Mutating a minibinder against an XRE family transcriptional regulator

The target is an XRE family transcriptional regulator from Pseudomonadota: METEPHQKTRPPAVAQHPGTLLREQVLPGLHLSISQAARDLGVARQTLHRILAGEAAITPAMAARLEQLCGVSSVFWLRCQNRHDLQRARKELDAVLRHIPLHPLSETIVKKIGAYDGR

The starting binder is a 93-residue minibinder: MTNREAREAYRLFARIGERSPDLGGLVRMAQFQLRVLPVARKKLAEHEAKGGPRSRQAKADYRDDIADVEEQLPPLAAEILRRERENARRRGQ

Co-folded model of the target and the binder:
Amino acid sequence: METEPHQKTRPPAVAQHPGTLLREQVLPGLHLSISQAARDLGVARQTLHRILAGEAAITPAMAARLEQLCGVSSVFWLRCQNRHDLQRARKELDAVLRHIPLHPLSETIVKKIGAYDGR
Amino acid sequence: MTNREAREAYRLFARIGERSPDLGGLVRMAQFQLRVLPVARKKLAEHEAKGGPRSRQAKADYRDDIADVEEQLPPLAAEILRRERENARRRGQ
């Protein structure tokens, strides 16, 4: 898809900042206040506030801390952050990306790269 | 701000979010902060009534939560209102 038909009922997909999930689901589900969560995570309250506001990324260190706190996988947090960041980057770079020429890799090299992904 | 004022602000931001879906993220963040106040105040009062050493850290945490909202919410609210005024102008309202 396609174009942006304004009269359609289905909205475009949005990769939300994972701080939204932390703010709206995880912290309330644990019954932790922001100050309690920051203390348990071992971070400054301001750091946590910025993540909850979507103003700072969940770093690998923070993802590891969150996995210890609540059992939600560090890999899950990082995937959510990457989806959000990549969607934003593609929107911001749209014109730049159109000017990058495609140099296709051979199928042999693509297969090697797939094996390198650590399966 | 009082709990009543927080409920009124919560509803105001909900209406802004309905009129201006592009502000939804900011509105939800403001609403999250507004919900902190009555919960933290209730918890603080409960720990003040009980007393004892186990309550000391809990009271400090809830006081910090309230203070953080009081510091952070006004500029967030101002930004939401600024953007809504711009959106309303574009709608011709």

All the structures and binding effects described here are predicted by computer, and none is measured in a lab.

The first step changes the binder's D to N at position 68, in helix 3. D68 forms a salt bridge with the target's R45, and both touches and hydrogen-bonds to its H49. True or false: this mutation is predicted to cost the binder some of its binding. True, and the loss is large. The variant has no reliable placement on the target. Asparagine is about the size of aspartate and can still form hydrogen bonds, so the likely problem is the missing negative charge opposite R45. The starting design remains the baseline, the best design so far and the one each step builds on.

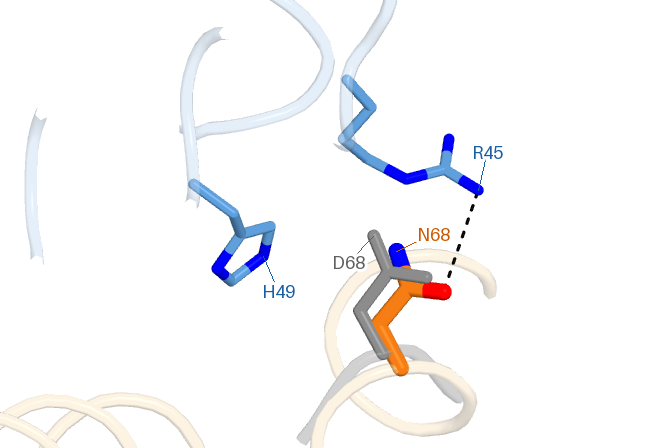
D to N at position 68, with the old side chain in gray, the new one in orange, and the target's R45 and H49 in blue. Here and below, any dashes link polar atoms that lie close in one sampled model; the description keeps to bonds found in a majority of the models.

One turn back along the helix, the binder's D64 also lies against the target's R45 and pairs with its charge. Would D to K at position 64 hurt the binder's grip? Yes, it is expected to weaken binding severely. No convincing complex emerges, probably because lysine brings a positive charge up to an arginine and turns attraction into repulsion.

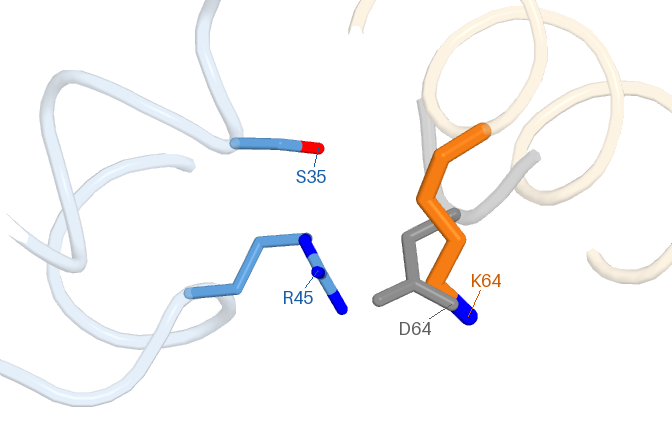
D to K at position 64, with the target's S35 and R45.

The next step changes D to P at position 68, replacing the aspartate that engages the target's R45 and H49. How does this variant compare with the baseline in predicted affinity? It falls far short, and its position on the target is uncertain. Like asparagine, proline has no charge to offer R45. It also lacks a backbone NH, so it may distort helix 3 as well.

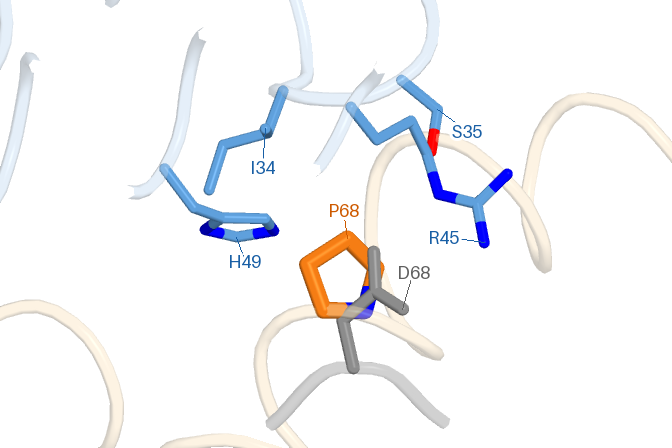
D to P at position 68, overlaid on the baseline pose, with the target's I34, S35, R45 and H49.

In helix 2, the binder's F32 rests against the target's R23, I34 and L52. Should F to W at position 32 be avoided? No, it boosts predicted binding greatly. W32 keeps those contacts, reaches the target's A53 and hydrogen-bonds to its H49. Elsewhere, the binder's M29 meets the target's R50, and the binder's R35 forms a salt bridge with the target's E24 while nearing its like-charged R23. The binder's D68 loses its close packing with H49. The gain plausibly comes from a ring that both covers nonpolar surface and carries a hydrogen-bonding NH. This variant becomes the baseline.

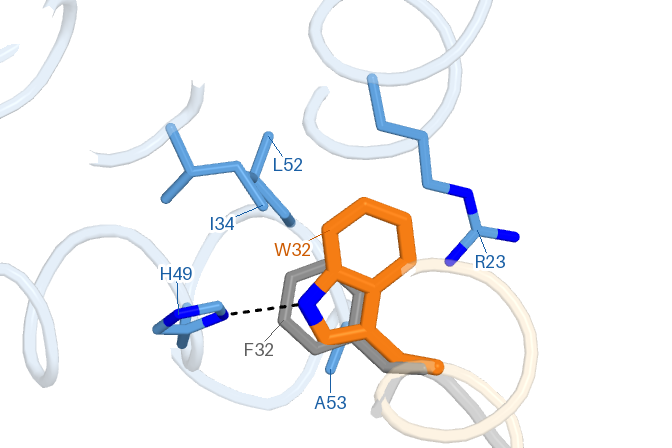
F to W at position 32, with the old binder overlaid on the new pose beside the target's R23, I34, H49, L52 and A53.

A turn further along, the binder's V36 sits against the target's I34. Is the effect of V to E at position 36 on predicted affinity positive, negative or null? Strongly negative. No dependable binding arrangement is found. Valine and isoleucine make a natural hydrophobic pair, and a glutamate here would probably have to shed water with little in return.

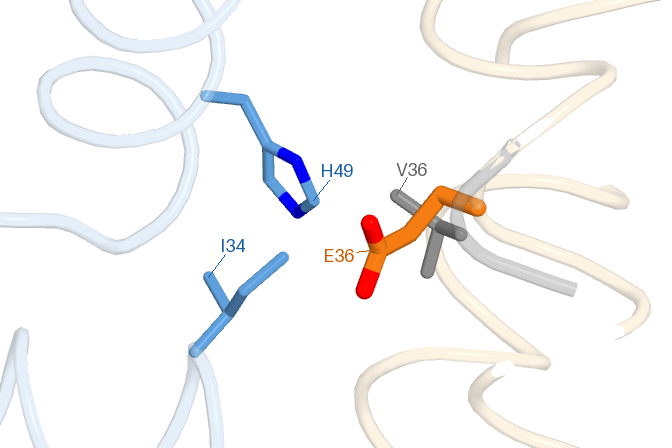
V to E at position 36, with the target's I34 and H49.

The binder's M29, also in helix 2, leans on the target's R50 and E55. True or false: M to E at position 29 would cost some binding. True, much of the predicted binding is lost, along with any well-defined complex. Glutamate might pair with R50, but it could also be repelled by E55, and it gives up methionine's flexible nonpolar surface.

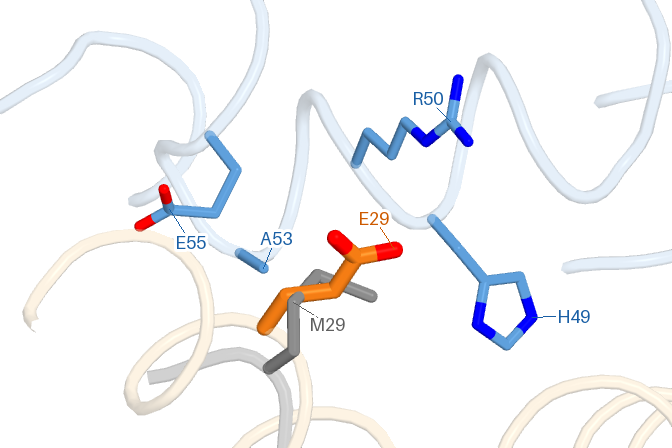
M to E at position 29, with the target's H49, R50, A53 and E55.

This step combines D to E at position 61 with Y to L at position 62, both in helix 3. The binder's D61 touches the target's S35, shares a backbone hydrogen bond with it and forms a salt bridge with its R39, while the binder's Y62 rests on the target's S33. Would the pair hurt the binder's grip? Yes, modelled binding is far weaker. The variant cannot be placed reliably, and this step alone cannot divide the blame between the mutations.

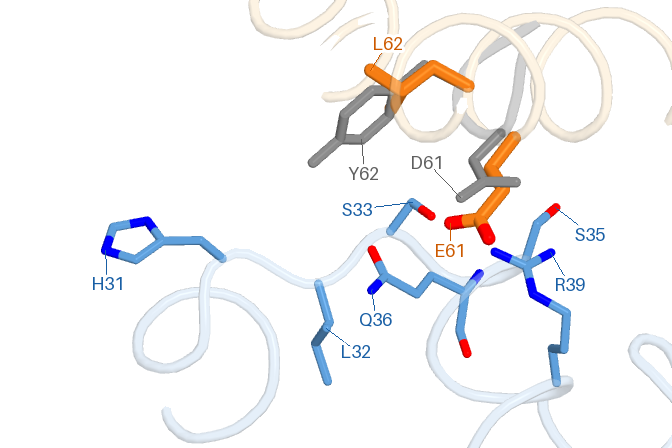
D to E at position 61 and Y to L at position 62, overlaid on the baseline pose, with the target's H31, L32, S33, S35, Q36 and R39.

Now D to E at position 61 comes alone, changing only the residue that meets the target's S35 and R39. How does its predicted affinity compare with the baseline's? It falls far below, again without a clear placement. This mutation is therefore damaging even with Y62 intact. Since the charge is unchanged, the extra methylene group probably spoils a close fit.

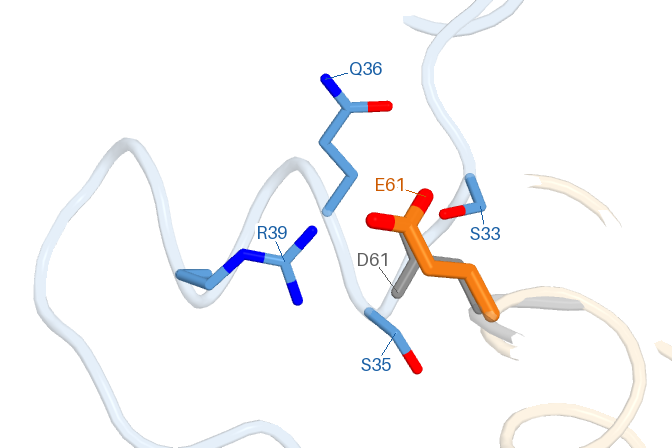
D to E at position 61, overlaid on the baseline pose, with the target's S33, S35, Q36 and R39.

Next come W to H at position 32 and K to L at position 50, both in the binder's helix 2. W32 contacts the target's R23, I34, L52 and A53 and hydrogen-bonds to its H49, whereas K50 has no lasting contact with the target. Should this pair be avoided? No, it boosts computed binding. The new histidine gives up R23 and I34 but keeps L52, A53 and the hydrogen bond, and now also lies against H49. The binder's D68 gains a hydrogen bond to H49, while its R35 loses the salt bridge to the target's E24.

A smaller polar ring may fit better around H49, and leucine may help the binder's own fold, though it too makes no lasting target contact. Neither mutation is tested alone, so neither can take the credit. Both enter the baseline.

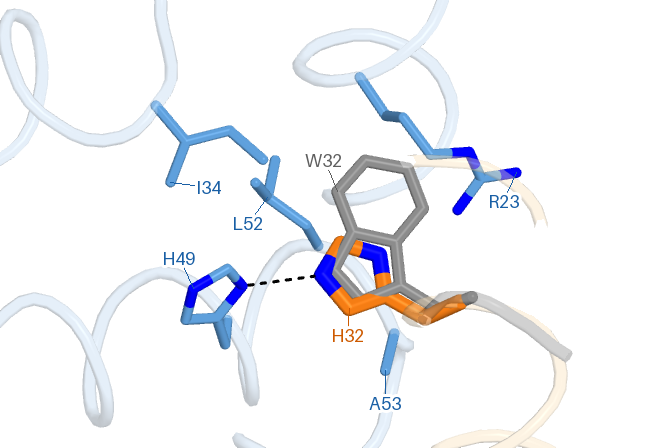
W to H at position 32, with the target's R23, I34, H49, L52 and A53.

The binder's Y62 lies against the target's S33. Is the predicted effect of Y to N at position 62 positive, negative or null? Negative. N62 only grazes S33, which suggests that the short amide cannot fill the space the aromatic ring covers.

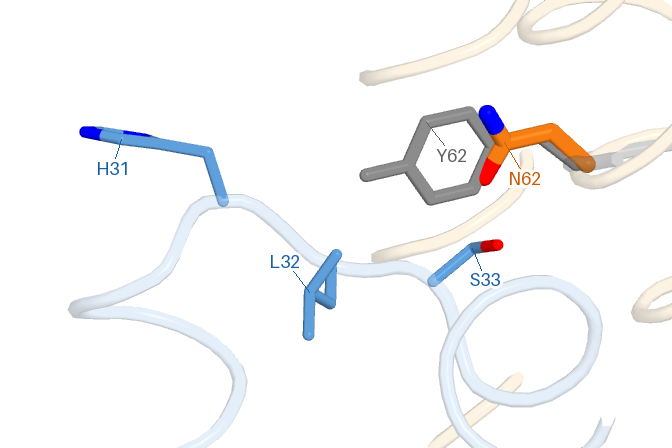
Y to N at position 62, with the target's H31, L32 and S33.

In the current baseline, the binder's D64 only brushes the target's S35 and R45. True or false: D to E at position 64 would cost some binding. False; predicted binding stays about the same. E64 reaches both residues, with a hydrogen bond to S35 and a salt bridge to R45. However, the binder's D68 loses its hydrogen bond to the target's H49, which may offset those gains. Taken with the lysine result, this suggests that charge matters more than length here. The baseline keeps D64.

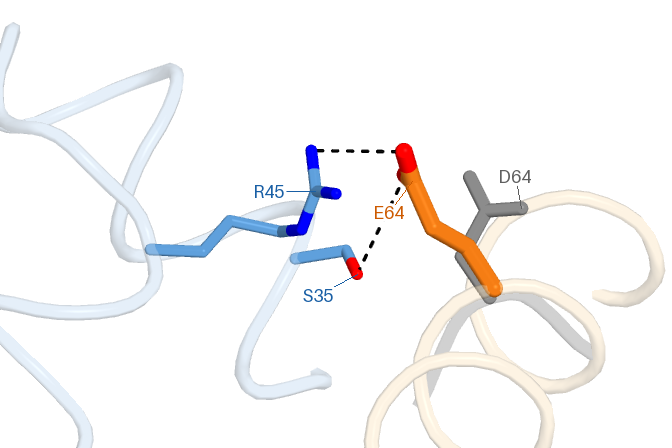
D to E at position 64, with the target's S35 and R45.

Further along helix 3, the binder's Q72 hydrogen-bonds to the target's Q46. Would Q to T at position 72 hurt the binder's grip? No, binding is expected to hold steady. The shorter threonine makes no consistent contact, and the hydrogen bond from the binder's D68 to the target's H49 also goes. The contacts do not explain why these losses cost so little. The baseline is unchanged.

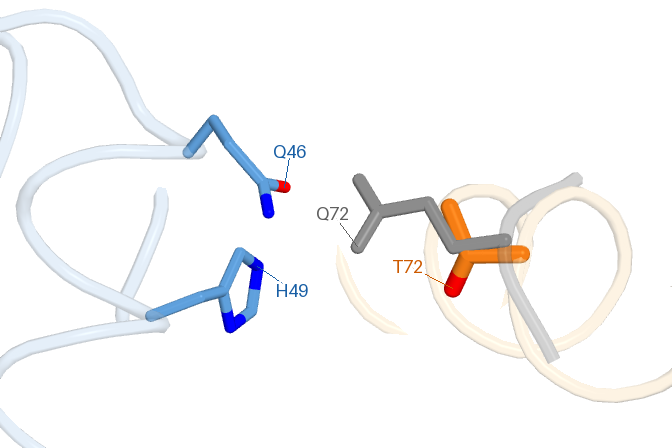
Q to T at position 72, with the target's Q46 and H49.

This step changes V to K at position 36, where the binder's valine touches the target's I34. How does the variant compare with the baseline in modelled affinity? It falls far short. The binder adopts a different pose, in which K36 has no regular partner on the target. With both glutamate and lysine faring badly, this spot seems to need a nonpolar side chain.

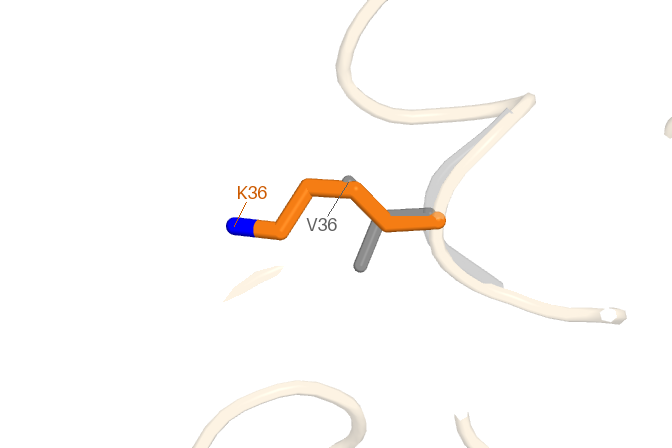
V to K at position 36, with the old binder overlaid on the new pose and no target residue near enough to draw.

Here R to K at position 28 accompanies D to Q at position 61. The binder's R28, in helix 2, lies against the target's E55 in a salt bridge, close to its like-charged R88. The binder's D61 holds the target's S35 and R39. Should this pair be avoided? Yes, predicted binding drops sharply, and no trustworthy complex forms. Glutamine adds length, as glutamate does, and also removes the charge, making it a reasonable suspect. The lysine's share remains unknown.

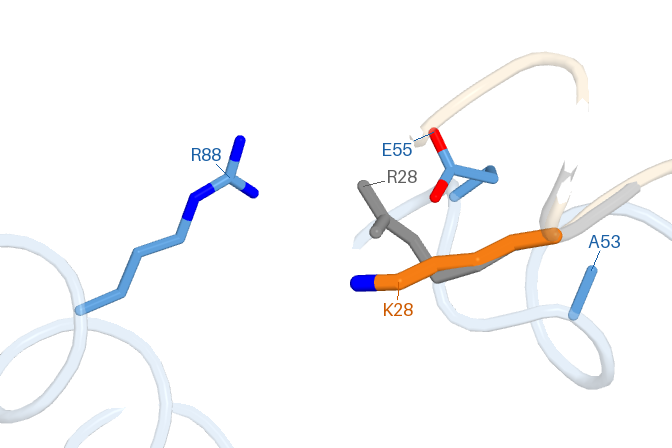
R to K at position 28, overlaid on the baseline pose, with the target's A53, E55 and R88.

Another step pairs D to E at position 61 with D to L at position 68. The first aspartate engages the target's S35 and R39, and the second its R45 and H49. Is the effect on computed affinity positive, negative or null? Heavily negative, with no settled placement. Leucine can form neither D68's salt bridge nor its hydrogen bond, but E61 is already damaging alone, so leucine's cost cannot be separated out.

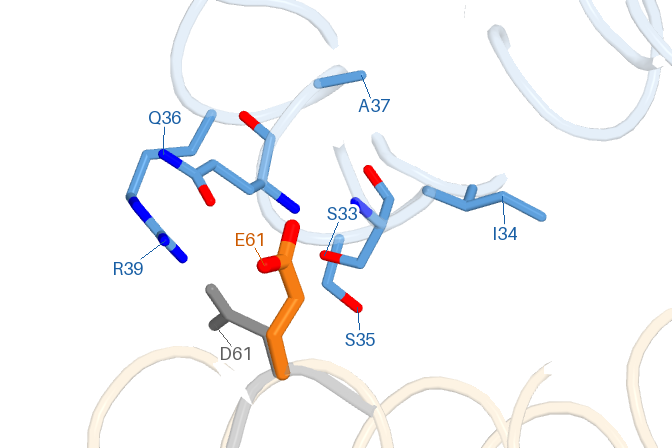
D to E at position 61, overlaid on the baseline pose, with the target's S33, I34, S35, Q36, A37 and R39.

Now R to E at position 35 comes with Q to Y at position 57. The binder's R35 presses against the target's R23 despite their shared charge, and the binder's Q57, in helix 3, just skims the target's R39. True or false: this pair would cost some binding. True, the predicted loss is large, and the bound arrangement is unclear. The contacts do not explain this, since glutamate ought to suit R23. Either mutation could be responsible.

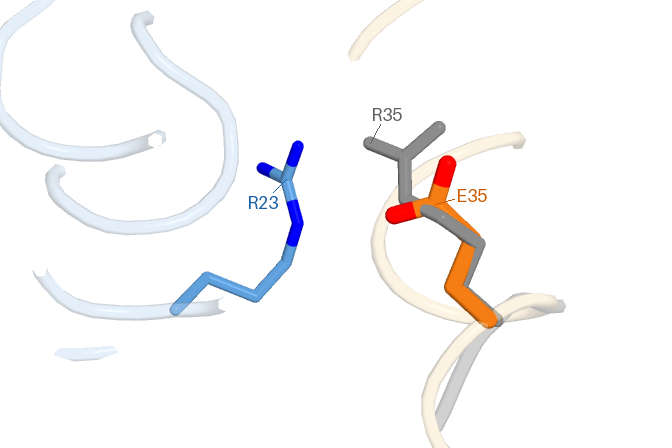
R to E at position 35, overlaid on the baseline pose, with the target's R23.

The binder's Q33, in helix 2, makes only glancing contact with the target's H49. Would Q to F at position 33 hurt the binder's grip? No, it is predicted to improve it. F33 settles against H49, as does the binder's D68, and the binder's D61 now touches the target's Q36. A flat aromatic ring probably gives the histidine a better surface to rest on than a flexible amide does. F33 joins the baseline.

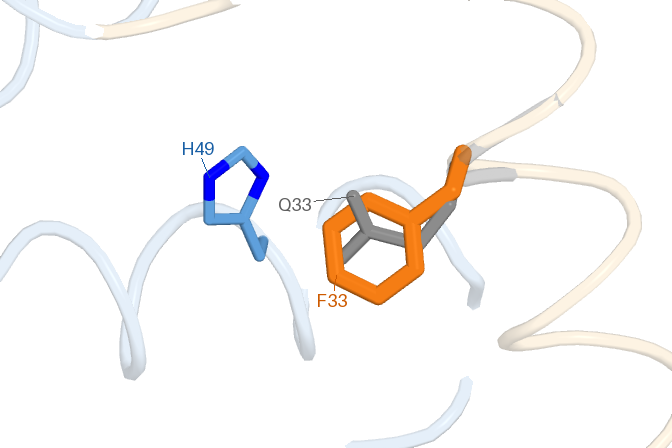
Q to F at position 33, with the target's H49.

The next mutation is D to V at position 61, where the binder's aspartate touches the target's S35 and Q36, with a backbone hydrogen bond to S35 and a salt bridge to R39. How does this variant compare with the baseline in predicted affinity? It falls far behind. V61 loses those contacts and instead meets the target's S33. As with the other replacements here, the likely lesson is that the site needs both aspartate's charge and its short reach. D61 stays.

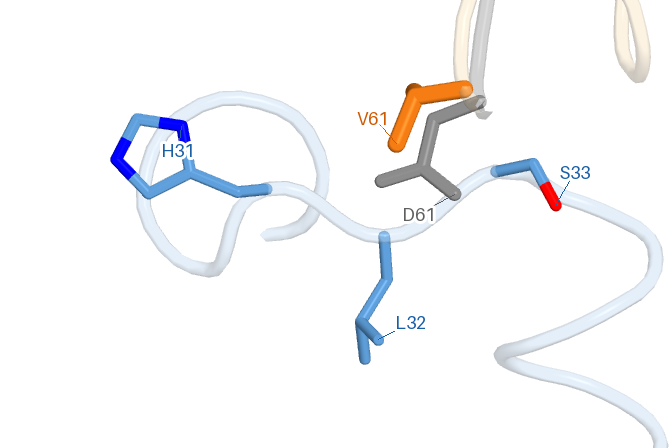
D to V at position 61, with the old binder overlaid on the new pose beside the target's H31, L32 and S33.

The best design overall differs from the start by F to H at position 32, Q to F at position 33 and K to L at position 50. It is predicted to bind far better than the start, and its interface is modelled with confidence.

Its sequence is: MTNREAREAYRLFARIGERSPDLGGLVRMAQHFLRVLPVARKKLAEHEALGGPRSRQAKADYRDDIADVEEQLPPLAAEILRRERENARRRGQ

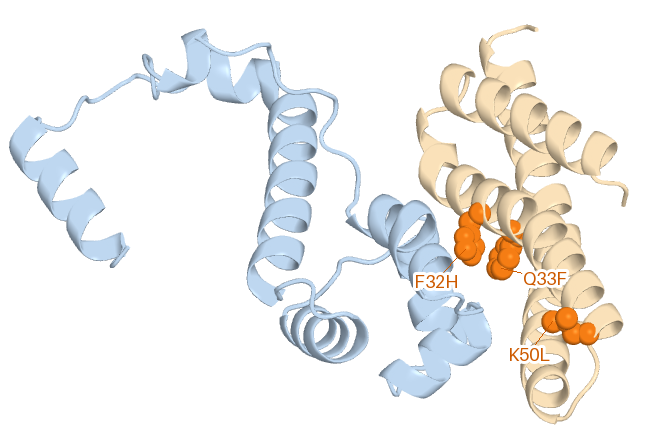
The whole final complex, with the target in pale blue, the binder in pale orange and the side chains that differ from the start as orange spheres.

Against this target, the predictions favor an acidic face on the binder's helix 3. Position 61 wants aspartate specifically, opposite the target's S35 and R39, and position 68 does best with aspartate, opposite its R45 and H49. Position 64 accepts either acid, position 62 prefers tyrosine to asparagine, and position 72 tolerates threonine. The binder's D65 hydrogen-bonds to the target's I34 and S35, though no step tests it.

On helix 2, the predictions favor a hydrogen-bonding ring at position 32 and an aromatic ring at position 33, both against the target's H49. They also favor nonpolar side chains at position 29, near the target's R50, A53 and E55, and at position 36, on its I34. The binder's R28 and R35 touch the target too, but change only in pairs of mutations, so their own worth is unknown. The predictions argue against lengthening D61, removing the charge at 61 or 68, and placing a positive charge at 64, an acid at 29 or either charge at 36.